# A nanobody interface on a halobacterial output domain

The target was a halobacterial output domain-containing protein from Salinarchaeum, possibly a single domain of the full protein: MGDNGATPASVRVVRSLADAQGMDPSELTFRLGDVIDTDALDAMAAHDGNGWELSFEVEDHEVRVVPGEPIVVDGTEYH

The starting binder was a nanobody (VHH) of 113 residues: QVQLQESGGGLVQPGGSLRLSCAASGTTSSDDARGWYRQAPGKERELVASILSPNVLAYAESVEGRFTISRDNVKNTLYLQMNSLKPEDTAMYYCRDIKSDSWGQGTQVTVSS

Structure prediction before any mutation:
Amino acid sequence: MGDNGATPASVRVVRSLADAQGMDPSELTFRLGDVIDTDALDAMAAHDGNGWELSFEVEDHEVRVVPGEPIVVDGTEYH
Amino acid sequence: QVQLQESGGGLVQPGGSLRLSCAASGTTSSDDARGWYRQAPGKERELVASILSPNVLAYAESVEGRFTISRDNVKNTLYLQMNSLKPEDTAMYYCRDIKSDSWGQGTQVTVSS
């Protein structure tokens, strides 16, 4: 349920990676926090406005995060 | 508790370069996510570049290809190499420890023809 009015960027990344692989998030075998500081990502996405982007790789997938835009996995937007 | 001190700002012509430094002291870790932010007169503070992990970097679209963030873990110092500077880069530049929300006092960069 939308308890705070906005989904953290790290949560959206995990959902997008699961969707890209046709899985539920609970079926993923990696932890995003092993690749990136998810607390810092969430803080930046919540408070540092628009106009920046980052990209990183996890388990052979390229992830791109742009605030205010859908998460992109391997060039495909996920909502 | 982390203390941050910026240096390296100054007056430079368009097209010029500067390197900013941010020395960190106190309780620090090589895994601390850190970034550079800037605030121009009459504008809100904005992210310029950050390091979320050694291989995960973020940049403002306005500085991509011109600015490079890096870190020296031995000296516990964050750097911002600024090339091809433009008048719109004029601002007070701040170093931040993202998770603790600790800020330095800032260093002024002025790009003027």
């Amino acid at each position: 349920m939308g308890d705070n009015g906005a989904t953290p960027a790290s949560v959206r990344v995990v959902r997008s990676l699961a969707d890209a692989q046709g899985m539920d998030p609970s079926e993923l075998t990696f932890r995003l926090g092993d690749v990136i500081d998810t607390d810092a990502l969430d803080a930046m996405a919540a408070h540092d406005g628009n106009g920046w982007e980052l990209s990183f790789e996890v388990e052979d997938h390229e992830v791109r995060v742009v605030p205010g835009e859908p998460i992109v996995v391997d060039g495909t937007e996920y909502h | 508790q982390v203390q941050l001190q910026e240096s390296g700002g100054g007056l430079v012509q368009p097209g010029g370069s500067l390197r900013l430094s941010c020395a960190a002291s106190g309780t620090t870790s090589s895994d601390d996510a850190r970034g550079w932010y800037r605030q121009a007169p009459g504008k809100e503070r904005e992210l310029v570049a950050s390091i979320l992990s050694p291989n995960v970097l973020a940049y403002a679209e306005s500085v991509e290809g011109r600015f490079t963030i890096s870190r020296d873990n031995v000296k516990n110092t964050l750097y911002l190499q600024m090339n091809s500077l433009k008048p719109e880069d004029t601002a007070m530049y701040y170093c931040r420890d993202i998770k603790s929300d600790s800020w330095g006092q800032g260093t002024q960069v002025t790009v003027s023809s």

The site on the target combined a helical face with an exposed strand. The helical side presented Ala40, Leu41 and Met44, with Val35, Ile36 and the acidic Asp37, Asp39 and Asp48 nearby, while the strand ran from Trp52 to Glu57. In the starting complex, the nanobody's CDR2 lay across both elements, and CDR3 met the helical side. Residues are numbered sequentially along each chain rather than by an antibody scheme.

All structures and outcomes described here were computed, and no binding was measured. Each variant carried one mutation and was compared with the template, meaning the best design at that point.

## CDR2 across the helix and strand

For S50I, the computed result was much weaker binding to the target. Binder Ser50 had rested against target Met44, whereas the isoleucine variant yielded no reliable bound structure. A hydrophobic residue might seem a natural partner for methionine, but the branched side chain probably needed more room than this position offered. The mutation was discarded.

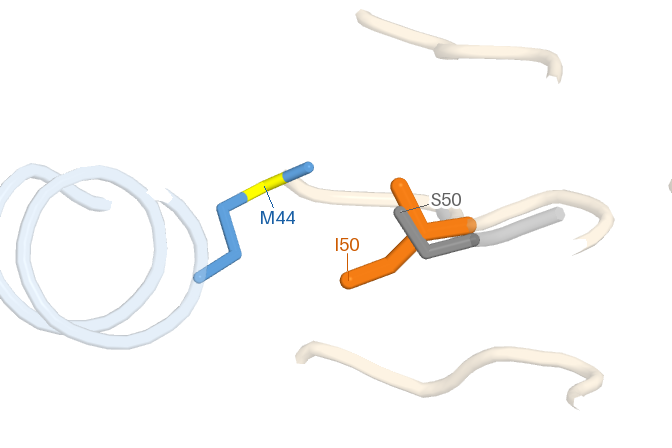
S50I beside target Met44, with the old side chain in gray, the new one in orange and the target in blue. Throughout, dashed lines are the polar contacts of just the one model drawn; the description keeps to bonds found in a majority of the models.

L57F was likely beneficial for binding relative to the template. Binder Leu57 had only grazed target Glu53, Leu54 and Ser55, and phenylalanine did the same, so the local contacts did not explain the gain. Elsewhere, binder Leu52 acquired a backbone hydrogen bond with target Asp37, which may reflect a small adjustment of CDR2. The L57F variant became the template.

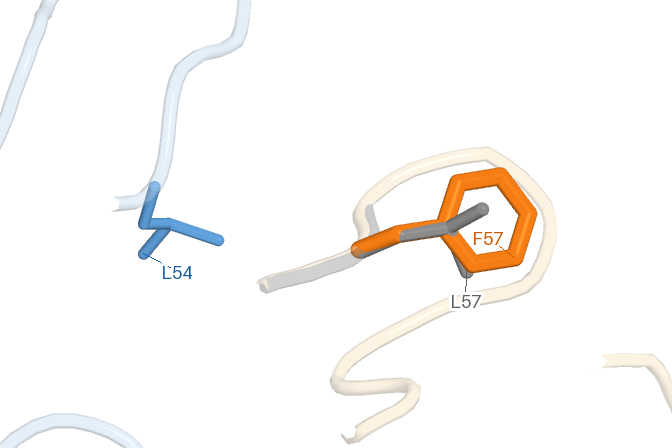
L57F with target Leu54.

The predicted interaction between the target and the S50R variant suffered severely. In place of the serine's contact with target Met44, there was no dependable binding geometry to inspect. Arginine might in principle have paired with target Asp48, but it brought bulk and charge to a largely nonpolar patch. Since isoleucine had also fared badly, limited space was the simplest shared explanation, and Ser50 was kept.

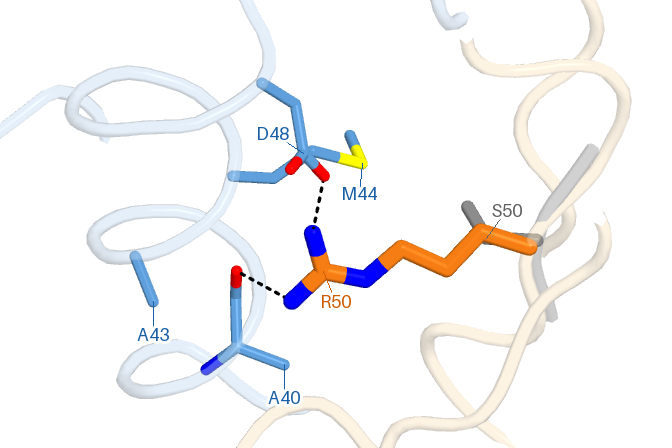
S50R with target Ala40, Ala43, Met44 and Asp48.

L52W was predicted to undermine the interaction heavily. Binder Leu52 had sat against target Leu41 and Met44 while its backbone bonded to Asp37. With tryptophan, the complex could not be modelled with confidence. The rigid indole was presumably too large for the hydrophobic recess that had accommodated leucine, and the template stayed as it was.

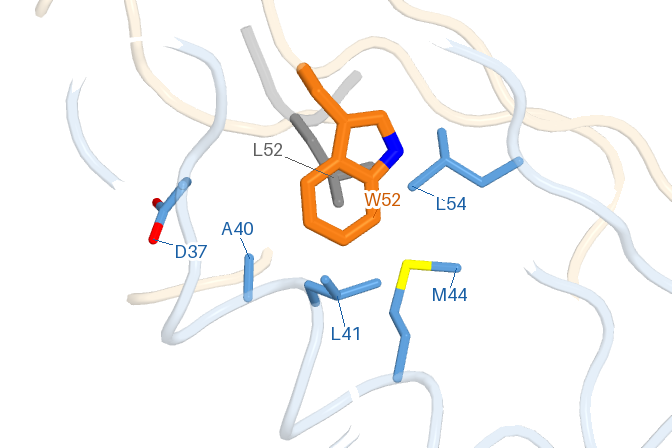
L52W with target Asp37, Ala40, Leu41, Met44 and Leu54.

Predicted affinity after S53R was essentially unchanged. Binder Ser53 had formed a hydrogen bond to the backbone of target Val35. Arginine bonded to the backbone of Gly33 instead and lay along Val35, Ile36 and Asp37. The position evidently had room for a long side chain, but the wider contact brought no net benefit, perhaps because immobilizing a flexible arginine carries its own cost. Serine was retained.

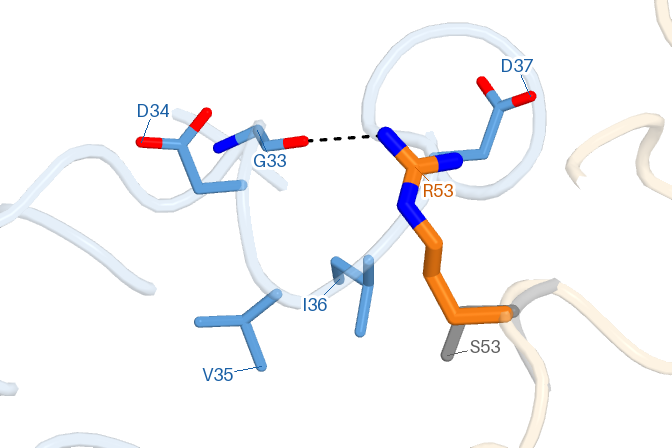
S53R with target Gly33, Asp34, Val35, Ile36 and Asp37.

## CDR1 and CDR3 on the helical side

With D31Y in the binder, modelled binding held steady. Asp31 of CDR1 had been at the margin of contact with target Asp37, and tyrosine found no consistent partner. Binder Lys99 also ceased to pack against Asp37. Removing a negative charge near an acidic target could have helped, but this position seemed too peripheral to matter, and the mutation was not adopted.

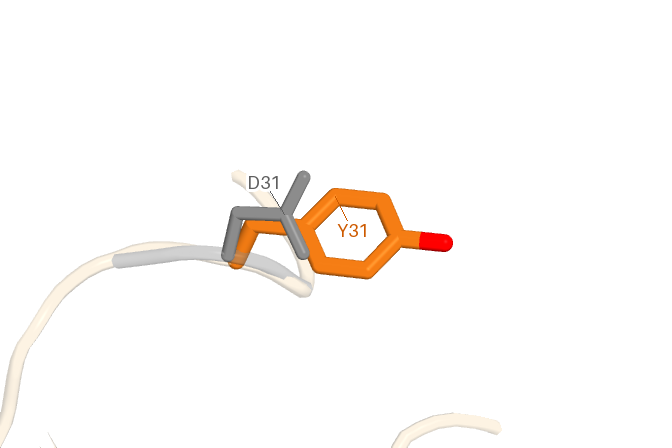
D31Y, with no target residue close enough to be drawn.

The calculation for I98T gave weaker binding. Ile98 of CDR3 had covered target Ala40 and Met44, whereas the shorter, more polar threonine reached only Ala40. Binder Ala33 and Lys99 both lost their packing against target Asp37, and the salt bridge from Lys99 to Asp37 disappeared. Isoleucine therefore appeared to supply hydrophobic contact and to hold neighboring residues against the target, and it was kept.

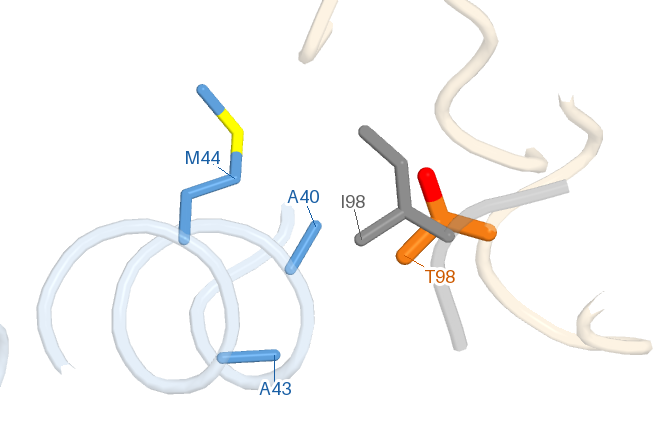
I98T with target Ala40, Ala43 and Met44.

## The CDR2 turn and adjoining strand

S53G was likely to be highly beneficial for binding. Glycine gave up the hydrogen bond from binder Ser53 to the backbone of target Val35 and scarcely contacted that residue. In exchange, neighboring binder Leu52 gained packing against target Ile36 and Ala40.

Because the much larger arginine had been tolerated here, simple crowding was an unlikely explanation. More plausibly, glycine allowed a backbone conformation in the turn that neither serine nor arginine favored, seating Leu52 more fully. The L57F/S53G variant became the template.

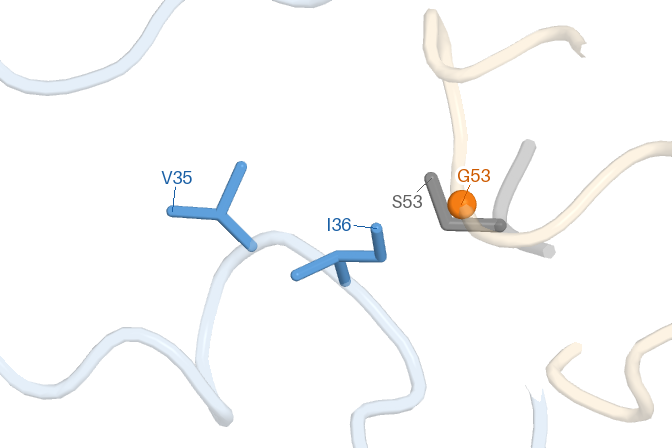
S53G with target Val35 and Ile36.

The modelled interaction between the target and the V56A variant benefited. Binder Val56 had touched target Val35, Ile36, Leu54 and Phe56, while alanine retained only Ile36 and Phe56. Binder Leu52 also lost its contact with Ile36, and Lys99 its salt bridge with Asp37. These losses could not account for an improvement, although a smaller side chain may have relieved crowding where CDR2 met the target strand. The mutation was carried forward, giving L57F/S53G/V56A as the template.

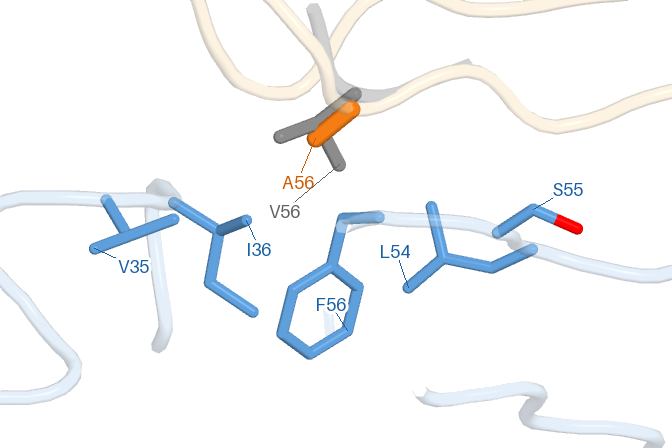
V56A with target Val35, Ile36, Leu54, Ser55 and Phe56.

A58L was expected to undermine the interaction severely. Binder Ala58 had fitted against target Trp52 and Leu54, and leucine kept those partners while also reaching Met44. However, binder Leu52 lost contact with target Ala40, and Lys99 lost both its packing and its salt bridge with Asp39. The larger residue probably acted as a wedge, gaining local contact while displacing the binder from the helix. Alanine was retained.

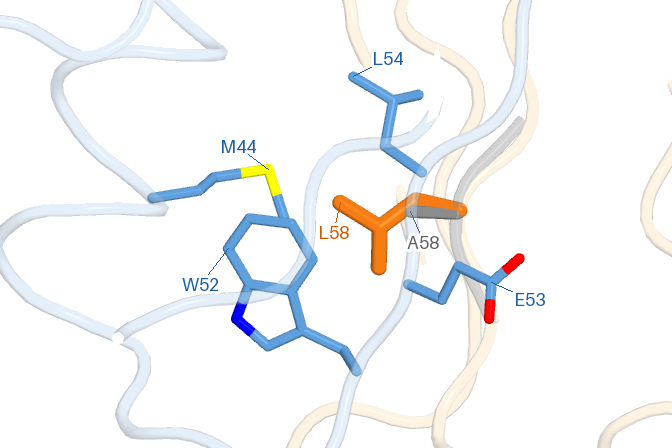
A58L with target Met44, Trp52, Glu53 and Leu54.

## Contacts around target Asp37 and Leu54

Predicted affinity after A33M was greatly reduced. Ala33 of CDR1 had lain against target Asp37, and methionine extended that contact to Ala40. Binder Lys99 drew away from target Asp39 and formed its salt bridge with Asp37 instead. The long side chain may have intruded on the space where CDR3 met the helix, although the contacts alone did not account for so large a penalty. The mutation was rejected.

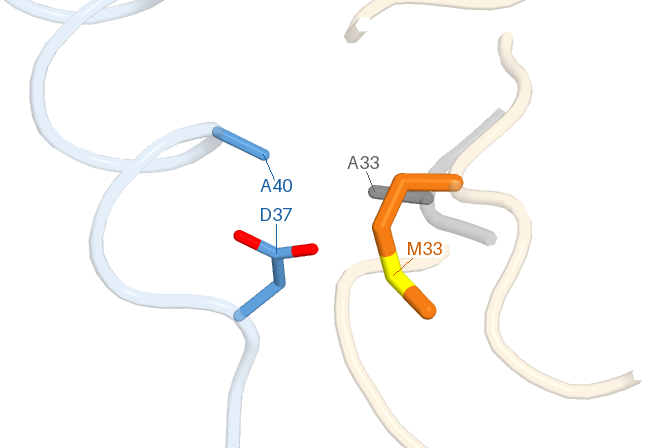
A33M with target Asp37 and Ala40.

F57L, which restored the original residue, left modelled binding about level. In the template, binder Phe57 made a backbone hydrogen bond with target Ser55, and leucine preserved it, as suits an interaction that does not involve the side chain. Binder Lys99 again switched from target Asp39 to Asp37, suggesting that this exchange was not costly in itself. The earlier advantage of phenylalanine thus seemed to depend on the surrounding sequence. Phe57 stayed in the template because the reversion offered no gain.

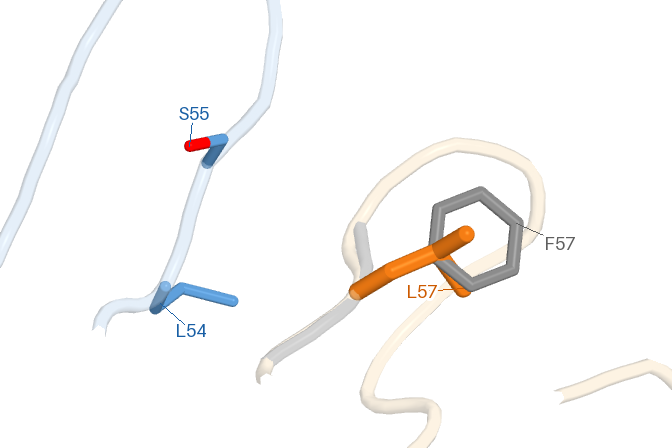
F57L with target Leu54 and Ser55.

For D31A, computed binding was effectively unaltered. The marginal contact between binder Asp31 and target Asp37 disappeared, and alanine made no lasting contact of its own. Acidic, aromatic and small side chains had now behaved alike here, consistent with a position facing mostly solvent. Asp31 was left in place.

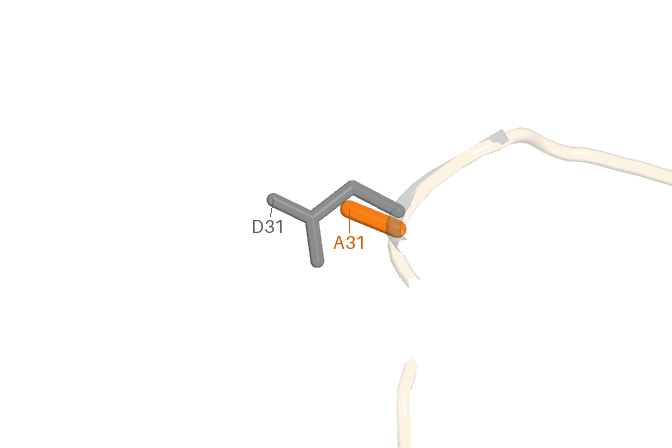
D31A, with no target residue near enough to be shown.

A58N was likely to be strongly detrimental to binding. Unlike binder Ala58, asparagine formed a hydrogen bond to the backbone of target Glu53, but it lost Trp52 while still touching Leu54. The backbone bond between binder Phe57 and target Ser55 broke, binder Ala56 lost target Phe56, and binder Leu52 lost target Ala40. Both a polar and a nonpolar enlargement had now disturbed other contacts, which pointed to size as the main constraint at position 58. The template was unchanged.

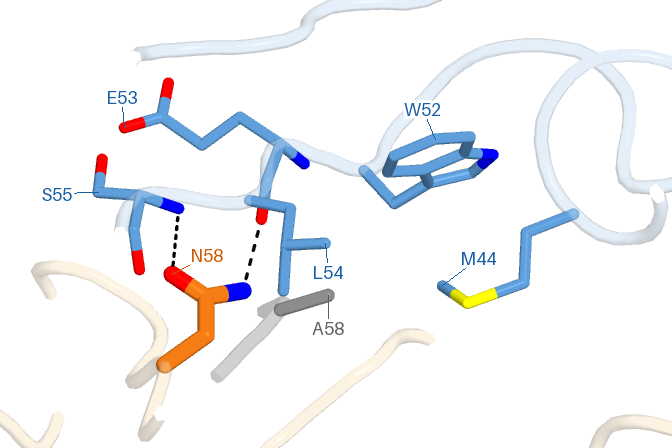
A58N with target Met44, Trp52, Glu53, Leu54 and Ser55.

The predicted interaction between the target and the L52V variant was largely unaffected. Binder Leu52 had contacted target Ala40, Leu41, Met44 and Leu54. Valine kept Leu54, picked up Ile36 and preserved the backbone bond with Asp37, while binder Lys99 moved its salt bridge from Asp39 to Asp37. Taken with the tryptophan result, this suggested that the recess accepted aliphatic residues of moderate size but not a bulky ring. Leucine was retained.

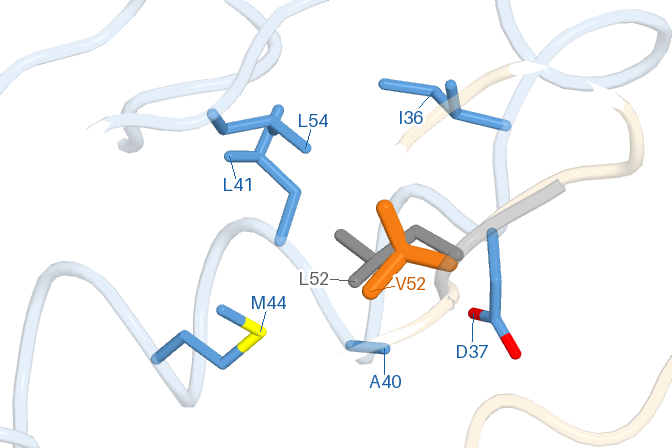
L52V with target Ile36, Asp37, Ala40, Leu41, Met44 and Leu54.

Due to A56L, the modelled interaction was greatly weakened. Leucine kept the contacts of binder Ala56 with target Ile36 and Phe56 and added Leu54, but binder Glu61 no longer packed against target Gly51. Alanine had now outperformed both valine and leucine, supporting the inference that extra bulk here hindered close pairing with the target strand. The mutation was discarded.

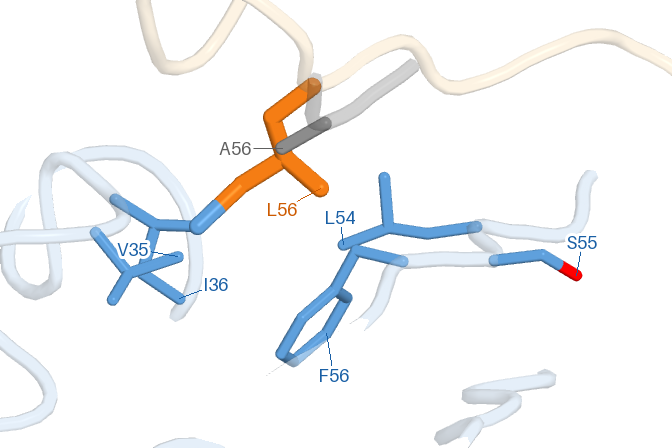
A56L with target Val35, Ile36, Leu54, Ser55 and Phe56.

## Requirements of the interface

The best design was S53G/V56A/L57F, which had a confidently modelled interface and was predicted to bind far better than the starting nanobody: QVQLQESGGGLVQPGGSLRLSCAASGTTSSDDARGWYRQAPGKERELVASILGPNAFAYAESVEGRFTISRDNVKNTLYLQMNSLKPEDTAMYYCRDIKSDSWGQGTQVTVSS

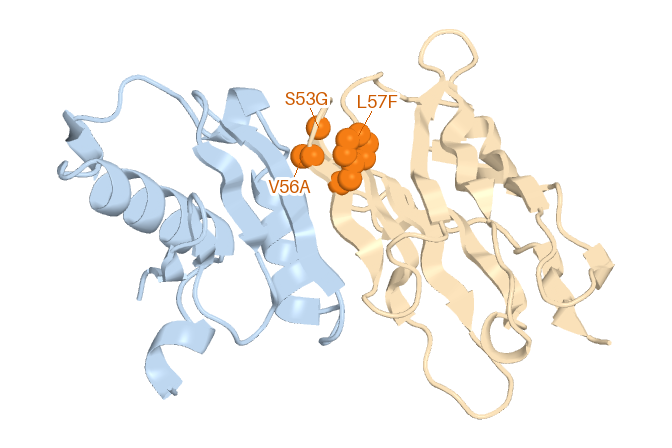
The whole final complex, with the target in pale blue, the binder in pale orange and the side chains that differ from the start as orange spheres.

The predictions favored a binder that lay close against the target's exposed strand. Binder Phe57, Tyr59 and Glu61 made backbone hydrogen bonds with target Ser55, Glu53 and Gly51, respectively. This arrangement was best served by alanine at binder positions 56 and 58 and glycine in the turn at 53, while position 57 ultimately accepted either phenylalanine or leucine.

Against the helix, the models favored leucine or valine at binder position 52, isoleucine over threonine at 98 to cover target Ala40 and Met44, and the small Ser50 and Ala33. Binder Lys99 paired with target Asp37 or Asp39, and binder Arg96 and Tyr37 engaged target Asp48, although none of these binder residues was varied. Position 31 offered little to optimize.

Above all, the predictions argued against larger side chains at binder positions 33, 50, 52, 56 and 58. Even where they added local contacts, such residues appeared to cost the close overall fit that this target favored.